Researcher: The target is extensin from Betaproteobacteria: MKYFTLLQTLPEGRIYQTDLTPVVQFQDWLDDFEELLRQSPRFATVCTPMRLDKSPEQRTADRKLYLDWIRAHQPQLDAQCAAMLMVEPDPEIFAELQQQSSKLAVSLNVRYTLARTQDEALQLAAQALKQQFGA

The starting nanobody, numbered sequentially like the target, is: EVQLVESGGGVVQPGGSLRLSCAASGFRFSIYTMSWVRQAPGKGPEWVSSIFGYSGTILYADSVKGRFTISRDNSKNTLYLQMNSLRPEDTALYYCARDLGHLFLSPINVSSQGTLVTVSS

Predicted structure:
């Protein structure tokens, strides 16, 4: 997988890092995520801070592709993905994300979680894996 | 209070030039992507150009490439659009907008009211 890197293996599952910044064709990232679903029965993801150099029109199209893909894979995500962590160190952007992204998570029943640092994201991902898959 | 206030609209003949300004307040201007959007009478919004906060990358719609120049002055919290070689089809309400370049945020989350640009003889 080009866009997902294994960070850590725990008894409860694996944690992968992803970065959307270098992704030119959003479908390529989705294809890798689908491969992740095939390879990893228990996982969480940590996304690096997001600053996408795409037009509003392209981001709207990518967002639609993403939401459609999530919906099509909802049973697999529910069974396999304990959390999707987003790292955002900037407090102003973090507040904006917290307000808007929680509406998306409720609407799609996907567990998006914000963290201020990489270390916090890893800790939250490990906690989410233990909560969902732990004995 | 987040505010975007644009100015510089007016009436100009074909082939003329105008410079639009957008003054920003109430937020950290330098970290946001700033965009110009226009709406011609009876049409929906059309994206014109963006300048990205972190990267400084600039994008233009094909319809304005080579004629319009976007710029920003972070020390003055001001966005600019230099419009050259204006055509009648550039007639529209022009407004500025701020954005974060994030997949989960709405592409445009704050915008100004707009300044009218009319290109006619």
């Amino acid at each position: 997988m080009k866009y997902f890197t294994l960070l850590q293996t725990l008894p409860e599952g694996r944690i992968y890092q992803t970065d959307l910044t270098p992704v030119v064709q959003f479908q390529d990232w989705l294809d890798d995520f689908e491969e992740l679903l095939r390879q990893s029965p228990r996982f969480a993801t940590v996304c690096t801070p997001m600053r996408l150099d795409k037009s509003p029109e392209q981001r709207t199209a990518d967002r639609k592709l993403y939401l459609d893909w999530i919906r099509a894979h909802q049973p697999q995500l529910d069974a396999q993905c304990a959390a999707m962590l987003m790292v955002e160190p900037d407090p102003e952007i973090f507040a904006e994300l917290q307000q808007q992204s929680s509406k998306l998570a409720v609407s799609l029943n996907v567990r998006y979680t914000l963290a201020r640092t990489q270390d916090e994201a890893l800790q939250l991902a490990a906690q989410a894996l233990k909560q969902q898959f732990g004995a | 209070e987040v505010q975007l206030v644009e100015s510089g609209g007016g009436v100009v003949q074909p082939g003329g030039s105008l410079r639009l300004s957008c003054a920003a307040s109430g937020f950290r201007f330098s970290i946001y992507t700033m965009s110009w959007v226009r709406q011609a009478p009876g049409k929906g919004p059309e994206w014109v150009s963006s300048i990205f906060g972190y990267s400084g990358t600039i994008l233009y719609a094909d319809s304005v490439k080579g004629r319009f120049t976007i710029s920003r002055d972070n020390s003055k919290n001001t966005l600019y659009l230099q419009m050259n070689s204006l055509r009648p089809e550039d007639t529209a309400l022009y407004y500025c907008a701020r954005d974060l370049g994030h997949l989960f945020l709405s592409p445009i989350n704050v915008s100004s009211q707009g300044t009218l640009v009319t290109v006619s003889s």

Modeller: All structures and binding outcomes here are computed predictions, not measurements.

Researcher: Binder F27 grazes target E92, and binder S55 hydrogen-bonds to target D53. Are F27Y and S55Y together likely to harm binding?

Modeller: Yes, likely very harmful, so the start remains the baseline. No reliable pose emerges. Tyrosine may be too bulky to replace the serine, but either change could be responsible.

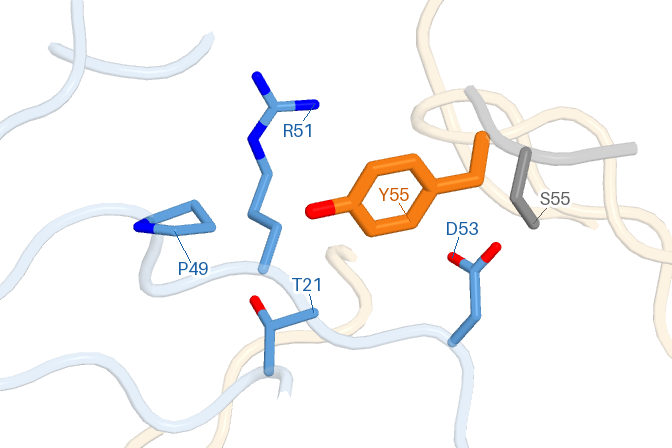
S55Y is shown near target T21, P49, R51 and D53, with the old side chain gray, the new one orange and target residues blue. Each close-up shows one of several predicted models, with close polar atoms joined by dashes; only those that persist from model to model count as bonds in the text.

Researcher: Binder P107 rests against target P56 and has a backbone hydrogen bond with target R59. True or false: with P107D, predicted binding weakens.

Modeller: False; it improves, and P107D joins the baseline. The aspartate has no steady partner in this pose, and binder F104 loses contact with target R63 and Y112, so the contacts don't explain the gain.

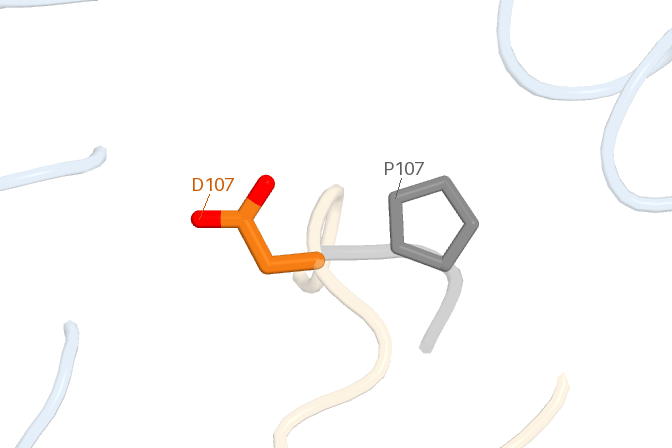
P107D is shown with the old binder laid onto the new pose and no target residue close enough to draw.

Researcher: Binder F104 nestles among target M50, Y66, M86, L104 and L108. Does F104R make the binder less sticky?

Modeller: Yes, less sticky in the prediction, so phenylalanine stays. Arginine touches target M86, L104 and Y112 and hydrogen-bonds to S101, but leaves M50, Y66 and L108. A charge probably suits this greasy pocket poorly.

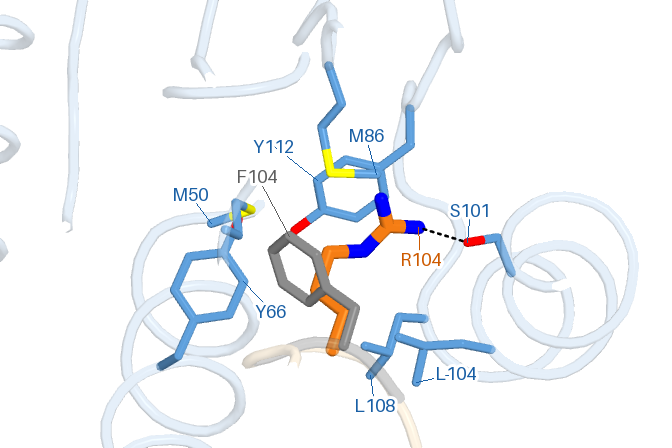
F104R is shown among target M50, Y66, M86, S101, L104, L108 and Y112.

Researcher: Binder Y32 hydrogen-bonds to target E92, G101 pairs backbones with target L52, and L103 touches target F26, M50, D62 and R63. Does combining Y32K, G101N and L103F give tighter binding than the baseline?

Modeller: Yes, modelled binding is tighter, and all three carry forward. K32 forms salt bridges with target D90 and E92, although binder R28 loses both partners. N101 hydrogen-bonds to target D53, R59 and the L52 backbone. F103 keeps the leucine's contacts and also reaches target L20, L52 and Y66. Charge pairing, hydrogen bonding and fuller packing may all help, but their shares cannot be separated.

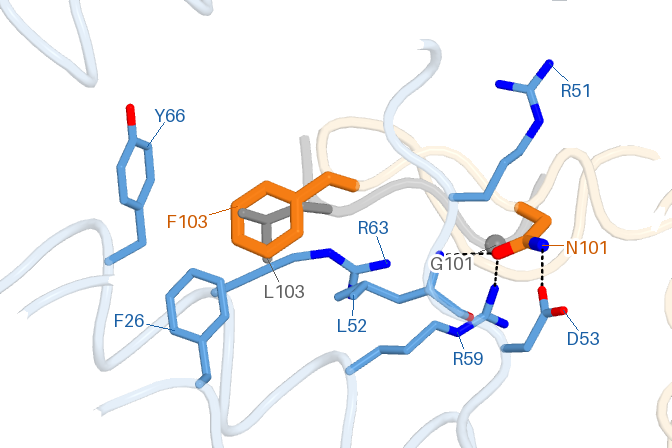
L103F and G101N are shown with target F26, R51, L52, D53, R59, R63 and Y66.

Researcher: Binder I31 only brushes target D90, and binder I108 has no lasting contact. If we make I31T and I108N, do we lose affinity?

Modeller: No, we gain predicted affinity, and both enter the baseline. Neither position gains a contact, though backbone hydrogen bonds now link binder R28 to target E92 and binder H102 to target R63. The effect may be indirect, with polar replacements letting the loops settle differently.

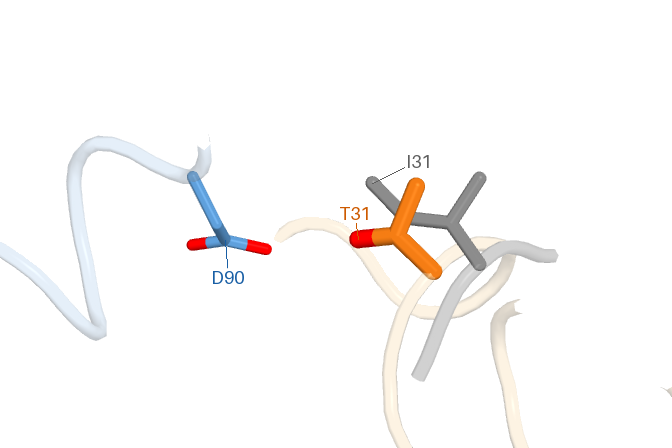
I31T is shown beside target D90.

Researcher: Besides that bond, binder H102 lies against target M50, I93 and L97. Assume H102L is introduced. Is binding predicted to drop?

Modeller: Yes, it is predicted to drop, so histidine stays. Leucine touches target E96 and L97 but gives up M50, I93 and the R63 bond, while binder N101 loses its bond to target D53. The flat, polar ring may help position this stretch of loop.

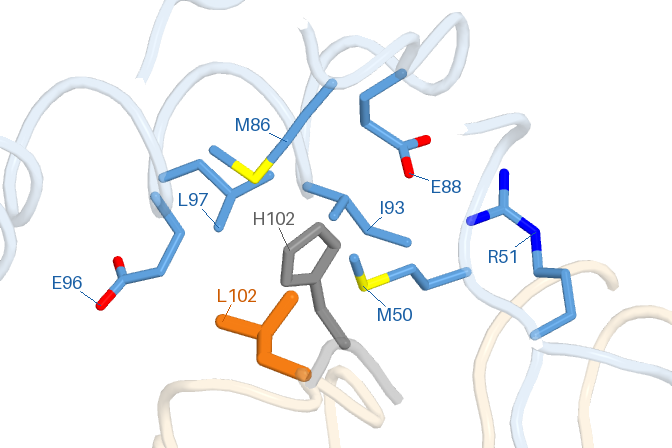
H102L is shown with target residues including M50, I93, E96 and L97.

Researcher: Binder K32 pairs with target D90 and E92, S55 bonds to target D53, and L100 leans on target I93 and E96. Are K32N, S55K and L100P together likely to be harmful?

Modeller: Yes, likely very harmful to binding, and the baseline stands. All three new residues merely skim the target. Lost salt bridges, a lost hydrogen bond and proline's backbone constraint could each contribute.

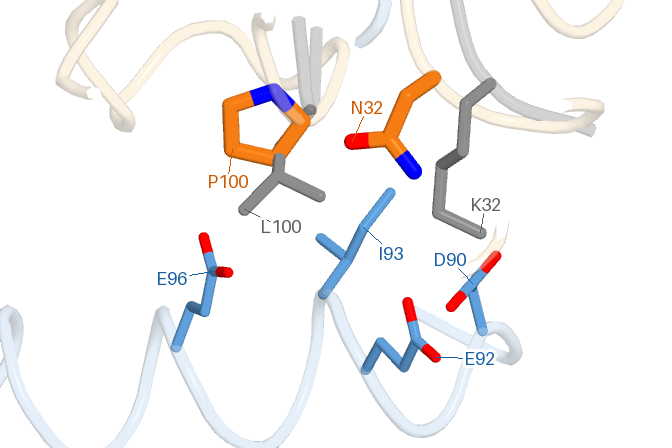
L100P and K32N are shown with target D90, E92, I93 and E96.

Researcher: Binder N101 touches target R51 and hydrogen-bonds to L52, D53 and R59. True or false: with N101D, the binder no longer binds as well.

Modeller: True, it is expected to bind less well, so asparagine stays. Aspartate holds on to target R51 but loses those hydrogen bonds and puts a negative charge beside target D53. Repulsion and the loss of the amide's hydrogen-bond donor are plausible causes.

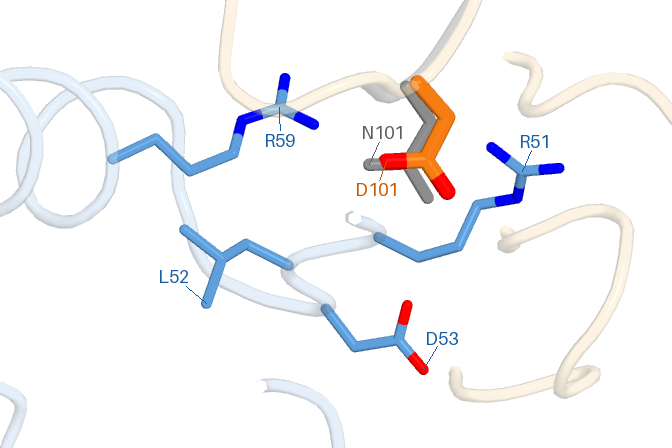
N101D is shown with target R51, L52, D53 and R59.

Researcher: Binder F104 now contacts target M50, Y66, M86, L104, L108 and Y112. With F104Q, does the binder become less sticky?

Modeller: Yes, it is computed to be less sticky, and the change is dropped. Glutamine keeps only target M86 and Y112, hydrogen-bonding to the latter. As with arginine, a polar bond apparently cannot replace broad hydrophobic packing.

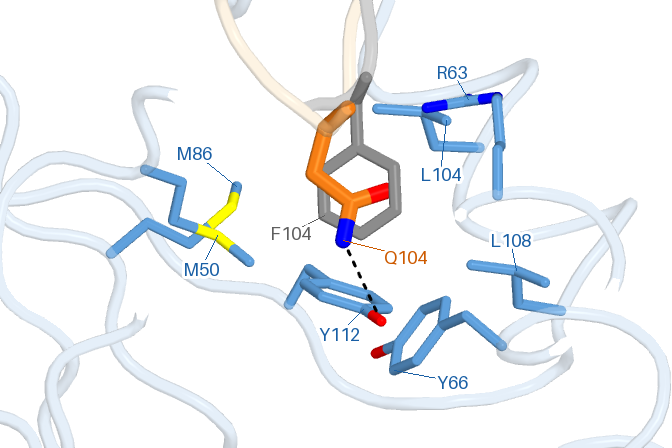
F104Q is shown with target M50, R63, Y66, M86, L104, L108 and Y112.

Researcher: Binder T57 grazes target D53, while F103 sits among target L20, F26, M50, L52, D62, R63 and Y66. Does the variant with T57I and F103L bind more tightly?

Modeller: No; predicted binding is weaker, so neither is kept. I57 settles against target D53, but L103 loses target L20, F26 and D62. Binder D107 also loses the salt bridges it makes to target R59 and R63 in the current baseline. Leucine may underfill the pocket, though this trial doesn't isolate it.

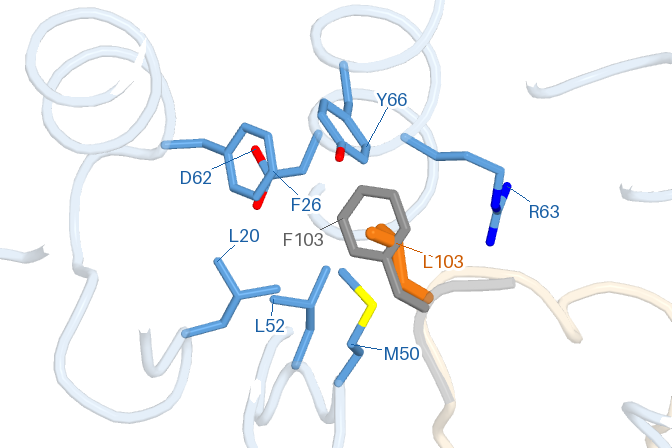
F103L is shown with target L20, F26, M50, L52, D62, R63 and Y66.

Researcher: With binder F103 in that pocket and D107 bridging those arginines, do we lose affinity by making F103L and D107R?

Modeller: Yes, computed affinity falls, and the baseline holds. Leucine again misses target L20, F26 and D62, and R107 finds no stable partner. Thinner packing and a positive charge where an acid paired with arginines may both hurt.

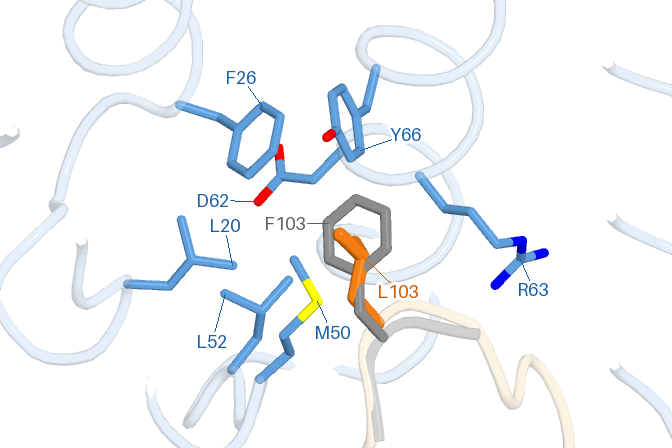
F103L is shown amid target residues including L20, F26, D62 and R63.

Researcher: Binder K32 bridges target D90 and E92; L105 touches target E96 and L97 and has a backbone hydrogen bond with R63. Assume K32Y and L105P are introduced. Is binding predicted to drop?

Modeller: Yes, it is predicted to drop sharply, so both are discarded. Y32 touches target E92 and I93 and bonds to E96, but cannot form salt bridges. P105 only rests on target R63, and binder D107's salt bridges disappear. Proline lacks a backbone NH and may distort the loop, compounding the lost charge.

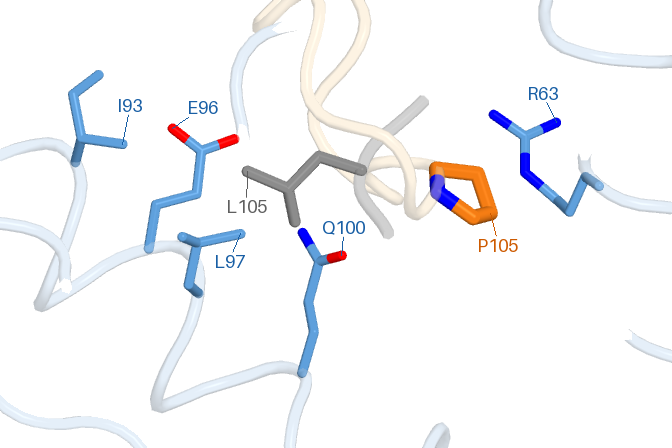
L105P is shown with target R63, I93, E96, L97 and Q100.

Researcher: Binder G26 hardly reaches target E92. Is G26Y likely to harm binding?

Modeller: No, likely neutral, and the baseline keeps glycine. Tyrosine makes no persistent contact, suggesting this position is peripheral.

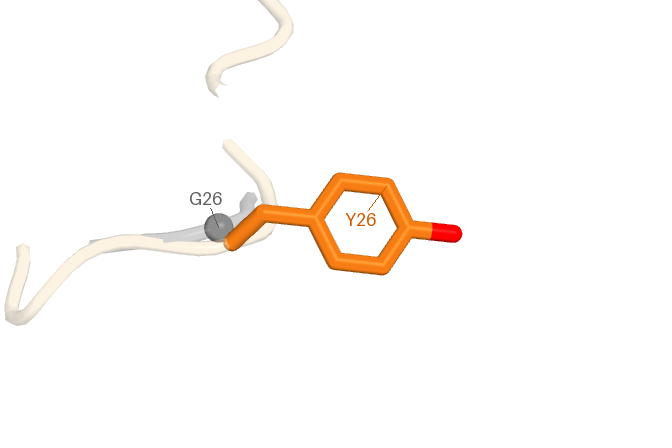
G26Y is shown with no target residue near enough to draw.

Researcher: Binder R28 has a backbone hydrogen bond with target E92, Y54 touches target R51 and bonds to D90, and L59 meets target K54. True or false: with R28Y, Y54P and L59V, the binder no longer binds as well.

Modeller: True, it binds less well in the prediction, so none is kept. Y28 retains the bond and lies against target P91 and E92, but P54 loses contact and V59 only skims target D53 and S55. Those losses probably outweigh the added packing.

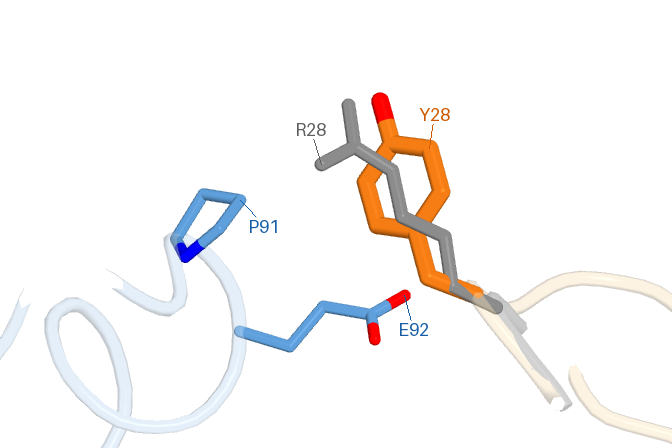
R28Y is shown beside target P91 and E92.

Researcher: Binder F103 fills the pocket around target F26 and Y66, and D107 pairs with target R59 and R63. With F103V and D107T, does the binder become less sticky?

Modeller: Yes, it is predicted to be far less sticky, and the baseline stands. Valine reaches only target M50 and L52, and threonine has no steady partner. An emptier pocket and missing salt bridges probably combine.

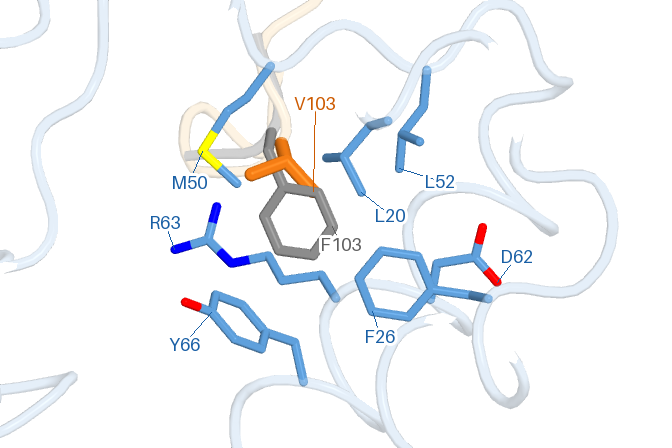
F103V is shown with target L20, F26, M50, L52, D62, R63 and Y66.

Researcher: Which design is best overall?

Modeller: The one carrying I31T, Y32K, G101N, L103F, P107D and I108N, predicted to bind far better than the start: EVQLVESGGGVVQPGGSLRLSCAASGFRFSTKTMSWVRQAPGKGPEWVSSIFGYSGTILYADSVKGRFTISRDNSKNTLYLQMNSLRPEDTALYYCARDLNHFFLSDNNVSSQGTLVTVSS

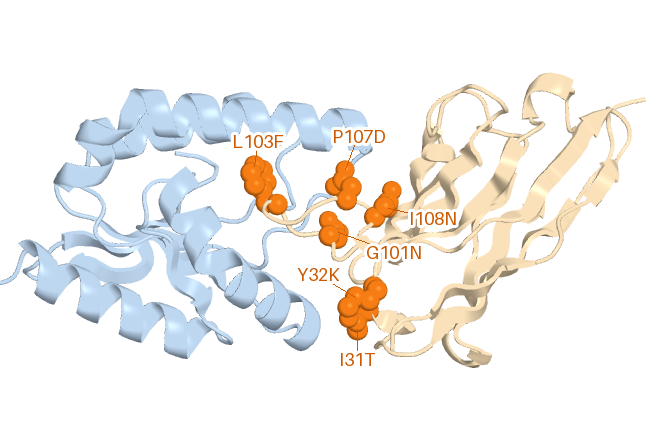
The whole final complex is shown with the target pale blue, the binder pale orange and side chains that differ from the start as orange spheres.

Researcher: What does this target want from a binder?

Modeller: The predictions favor a hydrophobic core on the binder's third binding loop: F103 against target L20, F26 and Y66, and F104 against target M86, L104 and Y112. Beside them, they favor a neutral amide at binder 101, near target D53, and histidine at 102, with binder L100 and L105 covering target I93, E96 and L97.

Around that core they favor complementary charges, with binder K32 facing target D90 and E92, and binder D107 facing target R59 and R63. Single changes support the choices at 101, 102, 104 and 107; the others, including polar residues at 31 and 108, rest on combined changes.

The predictions argue against polar or charged side chains at binder 104, an acid at 101 and leucine at 102. Less certainly, they disfavor shrinking 103, removing the charges at 32 or 107, enlarging 55, and placing proline at 54, 100 or 105.